User: The target is a nitrite reductase from Actinomycetota, possibly a single domain of it: MTTWTPVGKVSDFQVGSAKAIDLNGETICLVRNNKGFHAVTDACSHGAVSLSEGTVTEDGIECFLHGSEFNLETGVPKTPPAISAIDVFEVQITGDGDNAVVSVGI

The starting antibody Fv, numbered sequentially along its heavy (HC) and light (LC) chains, is: VH: QVQLVQSGAEVKKPGASVKVSCKASGYTKPEDQMHWVRQAPGQGLEWIGKIVPKYDVTHFNQKFEDRATLTVDRSTSTVYMELSSLRSEDTAVYYCAKYVGKGMRYWGQGTTVTVSS VL: DIQMTQSPSSLSASVGDRVTITCRTSGNVYYNLAWYQQKPGKAPKLLIYNANILEDAVPSRFSGSGSGTDYTLTISSLQPEDFATYYCQHNYKGIFTFGGGTKVEIK

The predicted pose of the binder on its target:
């Protein structure tokens, strides 16, 4: 069963940003890139550091510890040393214009 | 609030080494990145390297990789930068900085290192 | 490695002027760019992170913009305390690089 939790307005998140959000005991890395919003597990699968403190790329997010980059649509590591995928969560945008709300499905 | 306090000024001869300390106080996380940046007289900022204290993982500017060493004493929340085989061009102010939330938000006061014969 | 060119290297301006400083990268840095202010004898101070997010307690006359390879720091109405040197900074694969700096001087 997917539980949808509002995490803010679209306007609260700048393009190129990543933010750690705690949802029911899960820490989620919410990324806004040029393609939209993405939600993945915040803990890097190689080292348990926060991906939200890493570098947003065109289609991924790069861990600051050893430089593993994860594809935001699939969670699959694009570069070593990580070999395990991270979880990807659905993101839903509801409402109009300036009041549009971002929700994450867990 | 986070404060970074660095060790005092150093005068060294060419060929020697210098070790600069940076002690963090206030609320700090051992997984946060600690960076070192230097500035030669009249020049711009130059990144030396970083350490992630919790994991003892380092990254260096390639220019310094063979001569710079970053270490941590987690019990005292102190990071050390050692630069060996000093030359006159290493004369600079050396800063430590704490990288938090996608920026170097907290800076030490700077340590002047003078290398002269 | 991604190269960074900051321009101009210096400029003269009067109080009240609009000042624009640019930072150009050799490859796309995807908004992973920060701006710092430094006054003589002092450590740098973070102004802008993530290309366009203003650091807390930084005056709203400072703004950042740009994308891809071209980024800009703007001071909308220069104040006496803004005469300083400004640096852009990006990171790529764990390696950090500062621009060459822009000294803003009183005209």
């Amino acid at each position: 069963m997917t539980t949808w939790t509002p995490v803010g307005k679209v306007s609260d998140f700048q393009v190129g940003s990543a933010k750690a959000i705690d949802l029911n005991g899960e820490t989620i890395c919410l990324v806004r890139n040029n393609k939209g919003f993405h939600a993945v597990t915040d803990a890097c699968s190689h080292g348990a550091v926060s991906l939200s403190e890493g570098t947003v790329t065109e289609d991924g997010i790069e861990c600051f510890l050893h430089g593993s980059e994860f594809n935001l649509e699939t969670g699959v590591p694009k570069t070593p040393p990580a070999i395990s995928a991270i979880d990807v969560f659905e993101v839903q945008i509801t409402g109009d214009g300036d009041n549009a709300v971002v929700s994450v499905g867990i | 609030q986070v404060q970074l306090v660095q060790s005092g000024a150093e005068v060294k001869k060419p060929g020697a080494s210098v070790k600069v300390s940076c002690k963090a106080s206030g609320y700090t996380k051992p997984e946060d990145q600690m960076h070192w940046v230097r500035q030669a007289p009249g020049q711009g900022l130059e990144w030396i390297g970083k350490i992630v204290p919790k994991y003892d993982v380092t990254h260096f500017n390639q220019k310094f990789e063979d001569r710079a060493t970053l270490t941590v004493d987690r019990s005292t929340s102190t990071v050390y930068m050692e630069l060996s085989s000093l030359r006159s061009e290493d004369t600079a102010v050396y800063y430590c900085a704490k990288y938090v939330g996608k920026g170097m938000r907290y800076w030490g006061q700077g340590t002047t290192v003078t290398v002269s014969s | 490695d991604i190269q960074m060119t900051q321009s101009p290297s210096s400029l003269s301006a009067s109080v009240g002027d609009r000042v624009t400083i640019t930072c150009r990268t050799s490859g796309n840095v995807y908004y992973n760019l920060a701006w710092y202010q430094q006054k003589p004898g002092k450590a740098p101070k973070l102004l802008i992170y993530n290309a366009n997010i203003l650091e807390d307690a930084v005056p709203s006359r400072f703004s950042g913009s740009g994308s891809g390879t071209d980024y800009t720091l703007t001071i909308s109405s220069l104040q006496p305390e803004d005469f300083a040197t400004y640096y852009c900074q990006h990171n790529y694969k764990g390696i950090f690089t500062f621009g060459g700096g822009t000294k803003v001087e009183i005209k």

Expert: However plausible, the structures and binding effects described here are predictions, not measurements.

User: What does LC N50L/N52Q/G94Q do?

Expert: Predicted affinity increases. In CDR-L3, LC Gly94 hardly reaches the target, whereas glutamine hydrogen-bonds to target Glu62 and the Cys63 backbone and rests against Phe64. In CDR-L2, the longer LC Gln52 turns a marginal contact with target Gln14 into a hydrogen bond. LC Leu50 stays against target Ser17 but gives up asparagine's bond to the Gly16 backbone. The glutamines' reach may explain the gain, though neither is tested alone. All three substitutions carry forward.

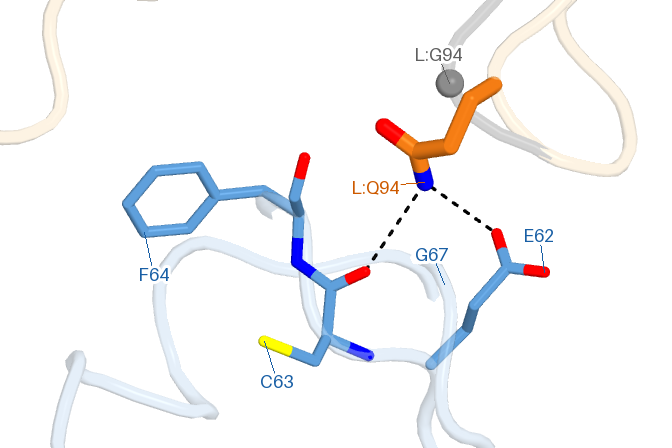
LC G94Q beside target Glu62, Cys63, Phe64 and Gly67, with the old residue gray, the new orange and the target blue. These views use one predicted model apiece and draw its polar contacts as dashes; the discussion ignores those that don't recur across predictions.

User: And HC Y55L with LC K93I?

Expert: That design ranks far worse and cannot be placed reliably on the target. HC Tyr55, in CDR-H2, lies against target Val49 and Leu65, a hydrophobic surface that leucine may cover less well. LC Lys93, in CDR-L3, only grazes target Glu62 and Thr79, though its charge could still matter.

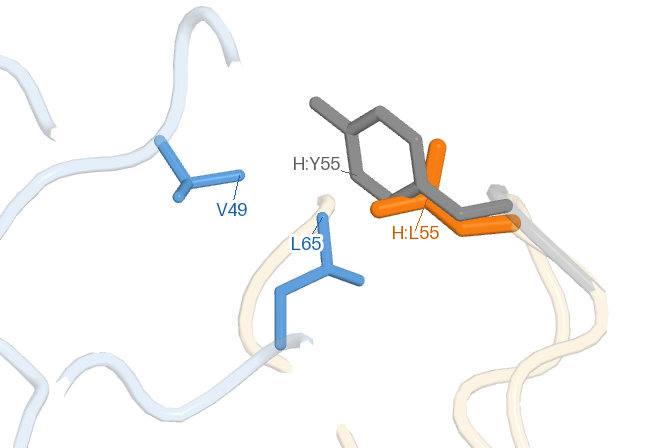
HC Y55L near target Val49 and Leu65.

User: How does LC Y30N/Y31F/L50F fare?

Expert: Predicted affinity falls. In CDR-L1, LC Asn30 trades tyrosine's contacts with target Glu58 for backbone hydrogen bonds at Val56 and Thr57. Lacking the hydroxyl, LC Phe31 cannot bond to target Asn34, and it also leaves Val15 and Gly16. LC Phe50 touches target Gly16 instead of Ser17. The tyrosines' lost contacts probably outweigh the new ones.

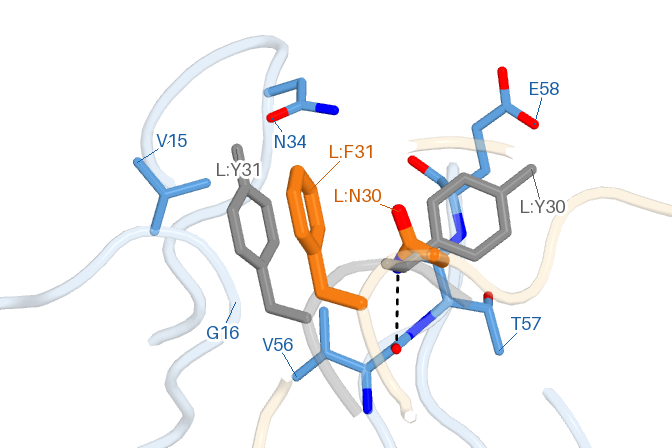
LC Y30N/Y31F with target Val15, Gly16, Asn34 and Val56 to Glu58.

User: What about HC V52F with LC Y31D/K93Q?

Expert: It ranks far worse, leaving no trustworthy binding geometry. HC Val52, in CDR-H2, fits against target Phe64 and Leu65, where phenylalanine may be too bulky. LC Asp31 puts a charge where a ring covered target Val15 and Gly16, and LC Gln93 removes a positive charge near target Glu62.

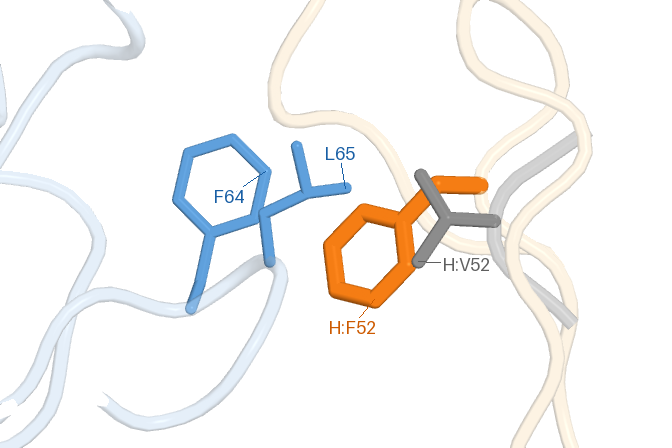
HC V52F beside target Phe64 and Leu65.

User: And HC Q33E/V57F with LC Y31R?

Expert: Predicted affinity decreases sharply, and the new contacts are uncertain. HC Val57, in CDR-H2, sits against target Leu65 and His66, which a ring might crowd. The other substitutions introduce charges in place of LC Tyr31 and of HC Gln33, a CDR-H1 residue skimming target Phe64.

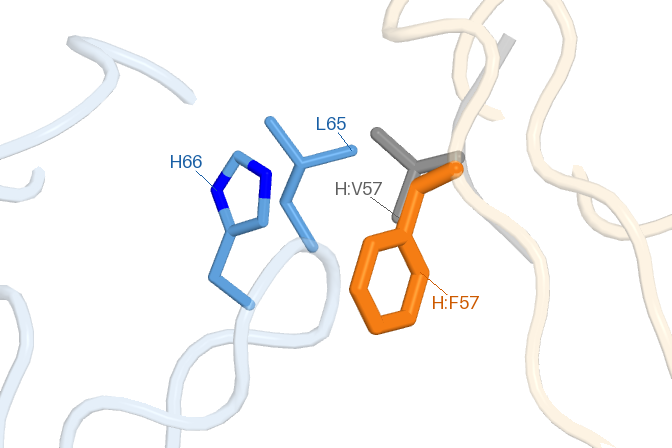
HC V57F, overlaid on the earlier design's pose, with target Leu65 and His66.

User: What happens with HC Y55D and LC Y30Q/N91D?

Expert: This ranks far worse, with no dependable model of the complex. HC Asp55 offers a charge to the hydrophobic patch that tyrosine covered. LC Gln30 removes the ring lying on target Thr57 and Glu58, and LC Asn91, in CDR-L3, which hydrogen-bonds to target Thr55, becomes acidic. Extra negative charge plausibly suits this acidic surface poorly.

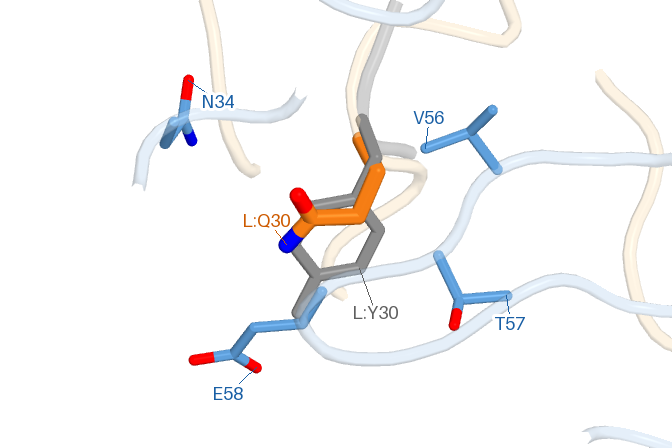
LC Y30Q near target Asn34, Val56, Thr57 and Glu58.

User: How about HC K102F with LC Q52Y/N91Y?

Expert: Predicted affinity decreases. HC Lys102, in CDR-H3, hydrogen-bonds to the backbone of target Ser52 and Gly54, which a phenyl ring cannot do. LC Tyr52 loses glutamine's hold on target Gln14. LC Tyr91 exchanges a bond to target Thr55 for packing there and a bond to Glu62, apparently too little compensation.

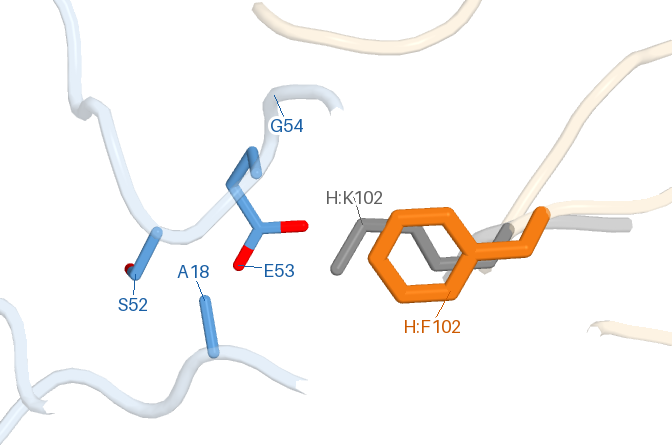
HC K102F with target Ala18, Ser52, Glu53 and Gly54.

User: And HC V57L with LC Y31I?

Expert: The design ranks far worse, and its placement is unresolved. LC Ile31 has neither tyrosine's flat ring for target Val15 and Gly16 nor its hydroxyl for Asn34. HC Leu57 remains hydrophobic, but may fit target Leu65 and His66 less well than valine.

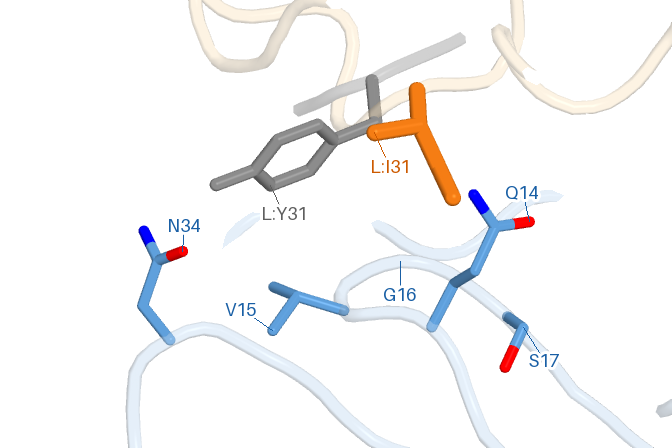
LC Y31I beside target Gln14 to Ser17 and Asn34.

User: What does HC Y55W/V57N with LC Y31S give?

Expert: Predicted affinity falls steeply. Without a reliable structure, the old contacts are the only guide: HC Trp55 adds bulk and HC Asn57 adds polarity around target Leu65, while LC Ser31 is probably too short to span target Val15 and Asn34.

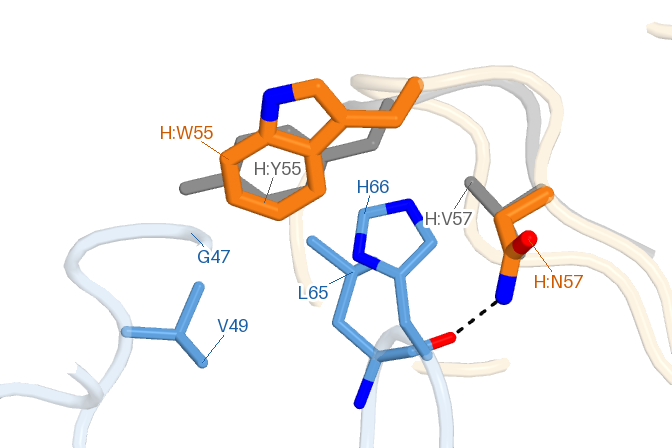
HC Y55W/V57N with target Gly47, Val49, Leu65 and His66.

User: And HC E31M/V57N with LC Y31M?

Expert: It ranks far worse, and no binding mode emerges clearly. HC Met31, in CDR-H1, removes a negative charge near target Glu53. Any relief seems overwhelmed by replacing HC Val57 and LC Tyr31, which pack against separate patches of the target.

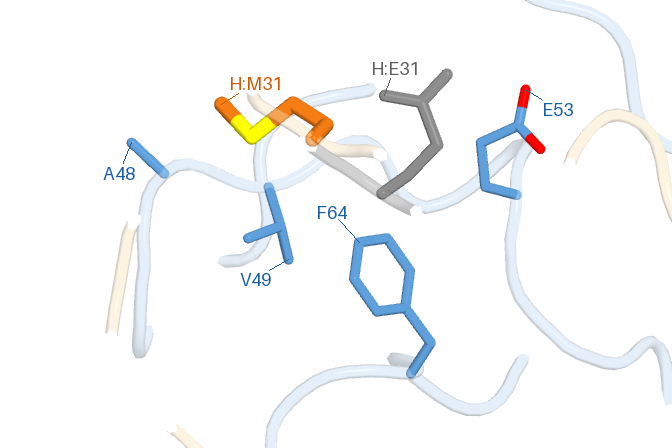
HC E31M near target Ala48, Val49, Glu53 and Phe64.

User: What about HC E31K with LC I53V/N91W?

Expert: Predicted affinity decreases. HC Lys31 does replace the like-charge pairing with a salt bridge to target Glu53, and LC Trp91 keeps a hydrogen bond to target Thr55. However, the shorter LC Val53, in CDR-L2, nearly loses target Gln14, LC Tyr30 loses its bond to target Glu58, and LC Tyr31 leaves target Gly16. Those losses may outweigh the salt bridge.

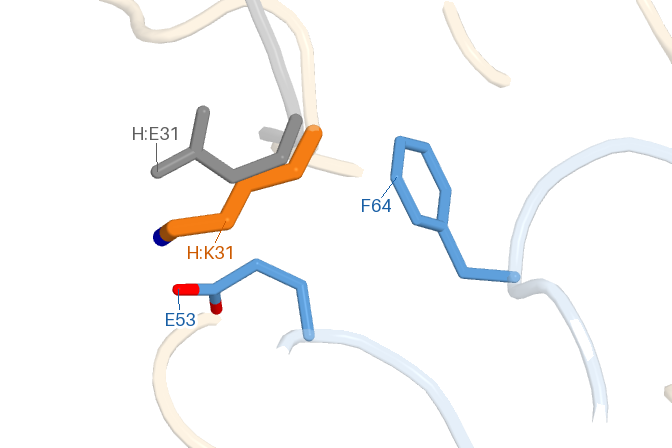
HC E31K beside target Glu53 and Phe64.

User: How does HC V52I with LC I95T do?

Expert: Predicted affinity rises, making this the best design so far, and both substitutions carry forward. HC Ile52 meets target Phe64 and Leu65 as valine did, perhaps filling the space better. LC position 95, in CDR-L3, has no lasting target contact before or after, but might influence the loop's shape: LC Tyr92 now lies on target Thr55 and Thr57, while LC Asn91 loses its bond to Thr55. Either substitution could be responsible.

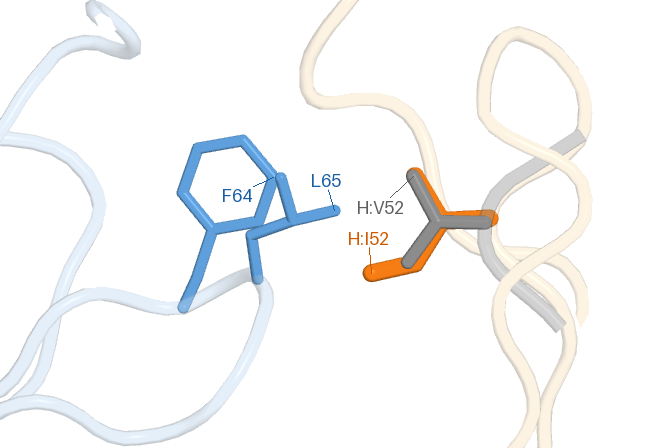
HC V52I with target Phe64 and Leu65.

User: And HC P30D with LC Y30H/K93Y?

Expert: That ranks far worse. In the best design so far, LC Lys93 forms a salt bridge with target Glu69, which tyrosine forfeits. LC His30 keeps the packing on target Thr57 and Glu58 but not the hydrogen bond. In CDR-H1, HC Asp30 loses proline's glancing contact with target Phe64, and neighboring HC Glu31 disengages too, suggesting a shifted loop.

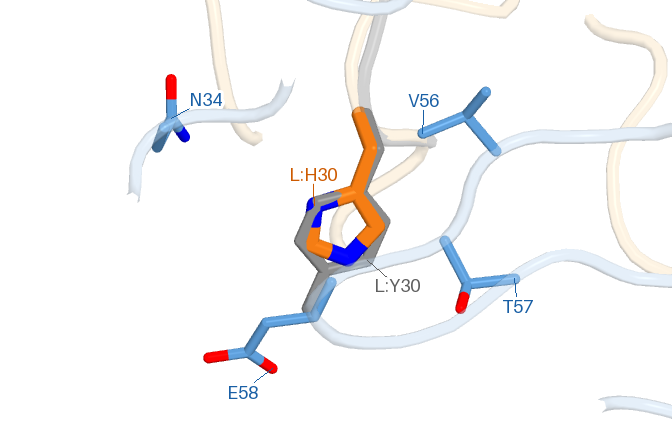
LC Y30H near target Asn34, Val56, Thr57 and Glu58.

User: What comes of HC E31S with LC Y30F/L50V?

Expert: Predicted affinity is about unchanged, so these are not kept. HC Ser31 still touches target Glu53 and Phe64, without the repulsion. LC Phe30 retains tyrosine's packing but not its bond to target Glu58. LC Val50 meets target Gly16 rather than Ser17, and LC Gln52 loses its bond to target Gln14. Small gains and losses may cancel.

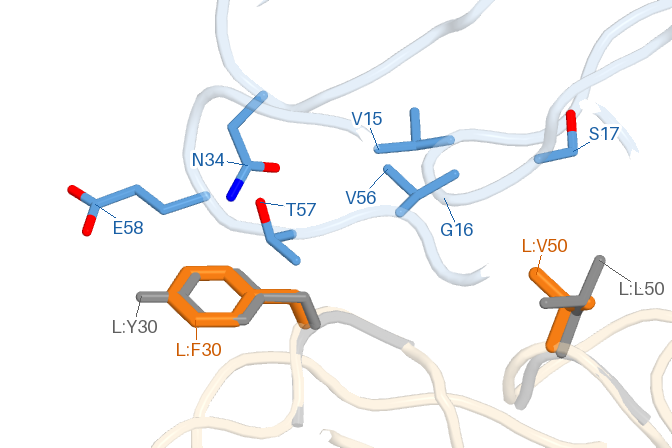
LC Y30F/L50V with target Val15 to Ser17, Asn34 and Val56 to Glu58.

User: And LC Y30W/K93R?

Expert: It ranks about level and is not carried forward. LC Trp30 covers target Thr57 and Glu58 without tyrosine's hydrogen bond, while LC Arg93 forms salt bridges to target Glu62 as well as Glu69. A large ring and a positive charge appear sufficient here.

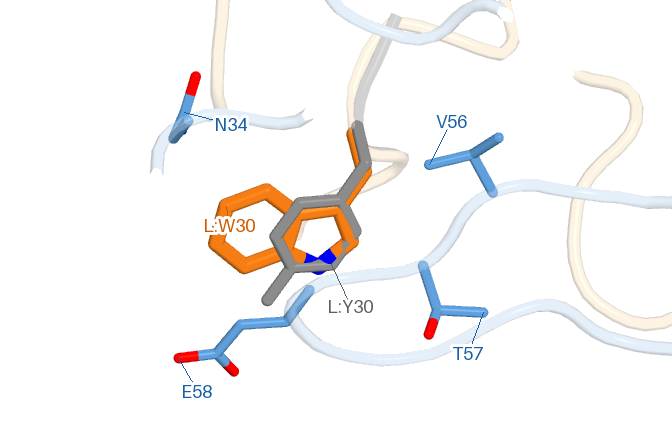
LC Y30W beside target Asn34, Val56, Thr57 and Glu58.

User: What about HC E31W/K102A?

Expert: Predicted affinity falls. HC Trp31 preserves the packing on target Glu53 and Phe64 without glutamate's charge, but HC Ala102 cannot reach the backbone of target Ser52 and Gly54. Losing lysine's hydrogen bonds is the likelier cause.

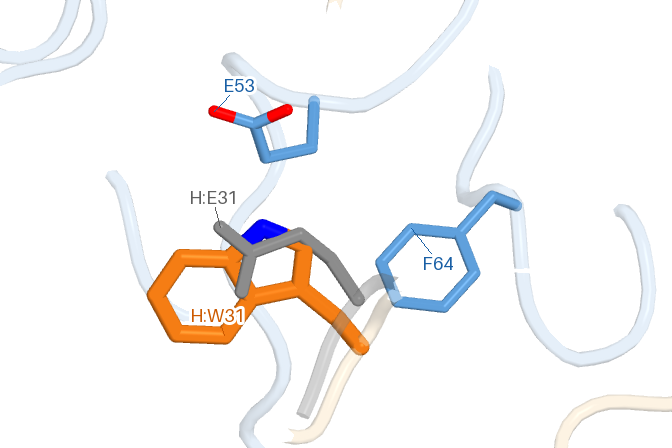
HC E31W with target Glu53 and Phe64.

User: Which design is best overall?

Expert: The one combining HC V52I with LC N50L/N52Q/G94Q/I95T. It ranks far better than the start, and its interface is predicted with moderate confidence. Its sequence is: VH: QVQLVQSGAEVKKPGASVKVSCKASGYTKPEDQMHWVRQAPGQGLEWIGKIIPKYDVTHFNQKFEDRATLTVDRSTSTVYMELSSLRSEDTAVYYCAKYVGKGMRYWGQGTTVTVSS VL: DIQMTQSPSSLSASVGDRVTITCRTSGNVYYNLAWYQQKPGKAPKLLIYLAQILEDAVPSRFSGSGSGTDYTLTISSLQPEDFATYYCQHNYKQTFTFGGGTKVEIK

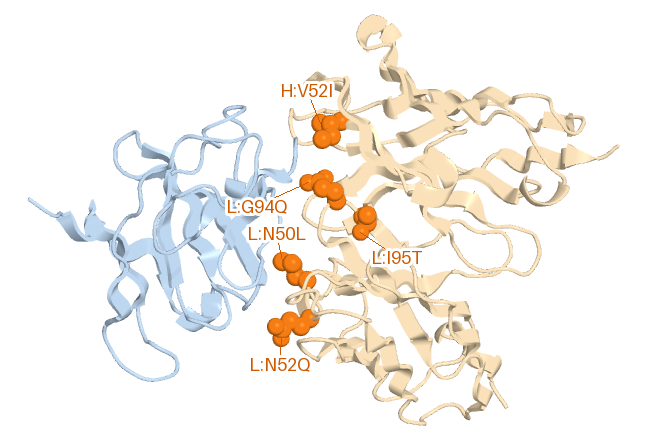
The final complex, with the target pale blue, the binder pale orange and the substituted side chains as orange spheres.

User: What does this target want from a binder?

Expert: The predictions favor hydrophobic cover for target Val49, Phe64 and Leu65: tyrosine at HC 55, with compact branched residues at HC 52 and 57. They also favor tyrosine at LC 31 against target Val15, Gly16 and Asn34, and a large aromatic at LC 30 over target Thr57 and Glu58. Long polar side chains complete the interface: glutamines at LC 52 and 94, lysine at HC 102 for the target backbone, and a positive charge at LC 93 for target Glu69.

Because substitutions come in groups, these preferences are inferences; HC Val57, for instance, never changes without LC Tyr31. With that caution, the predictions argue against replacing LC Tyr31, HC Tyr55 or HC Lys102, putting rings at HC 52 or 57, or adding negative charge against this acidic surface.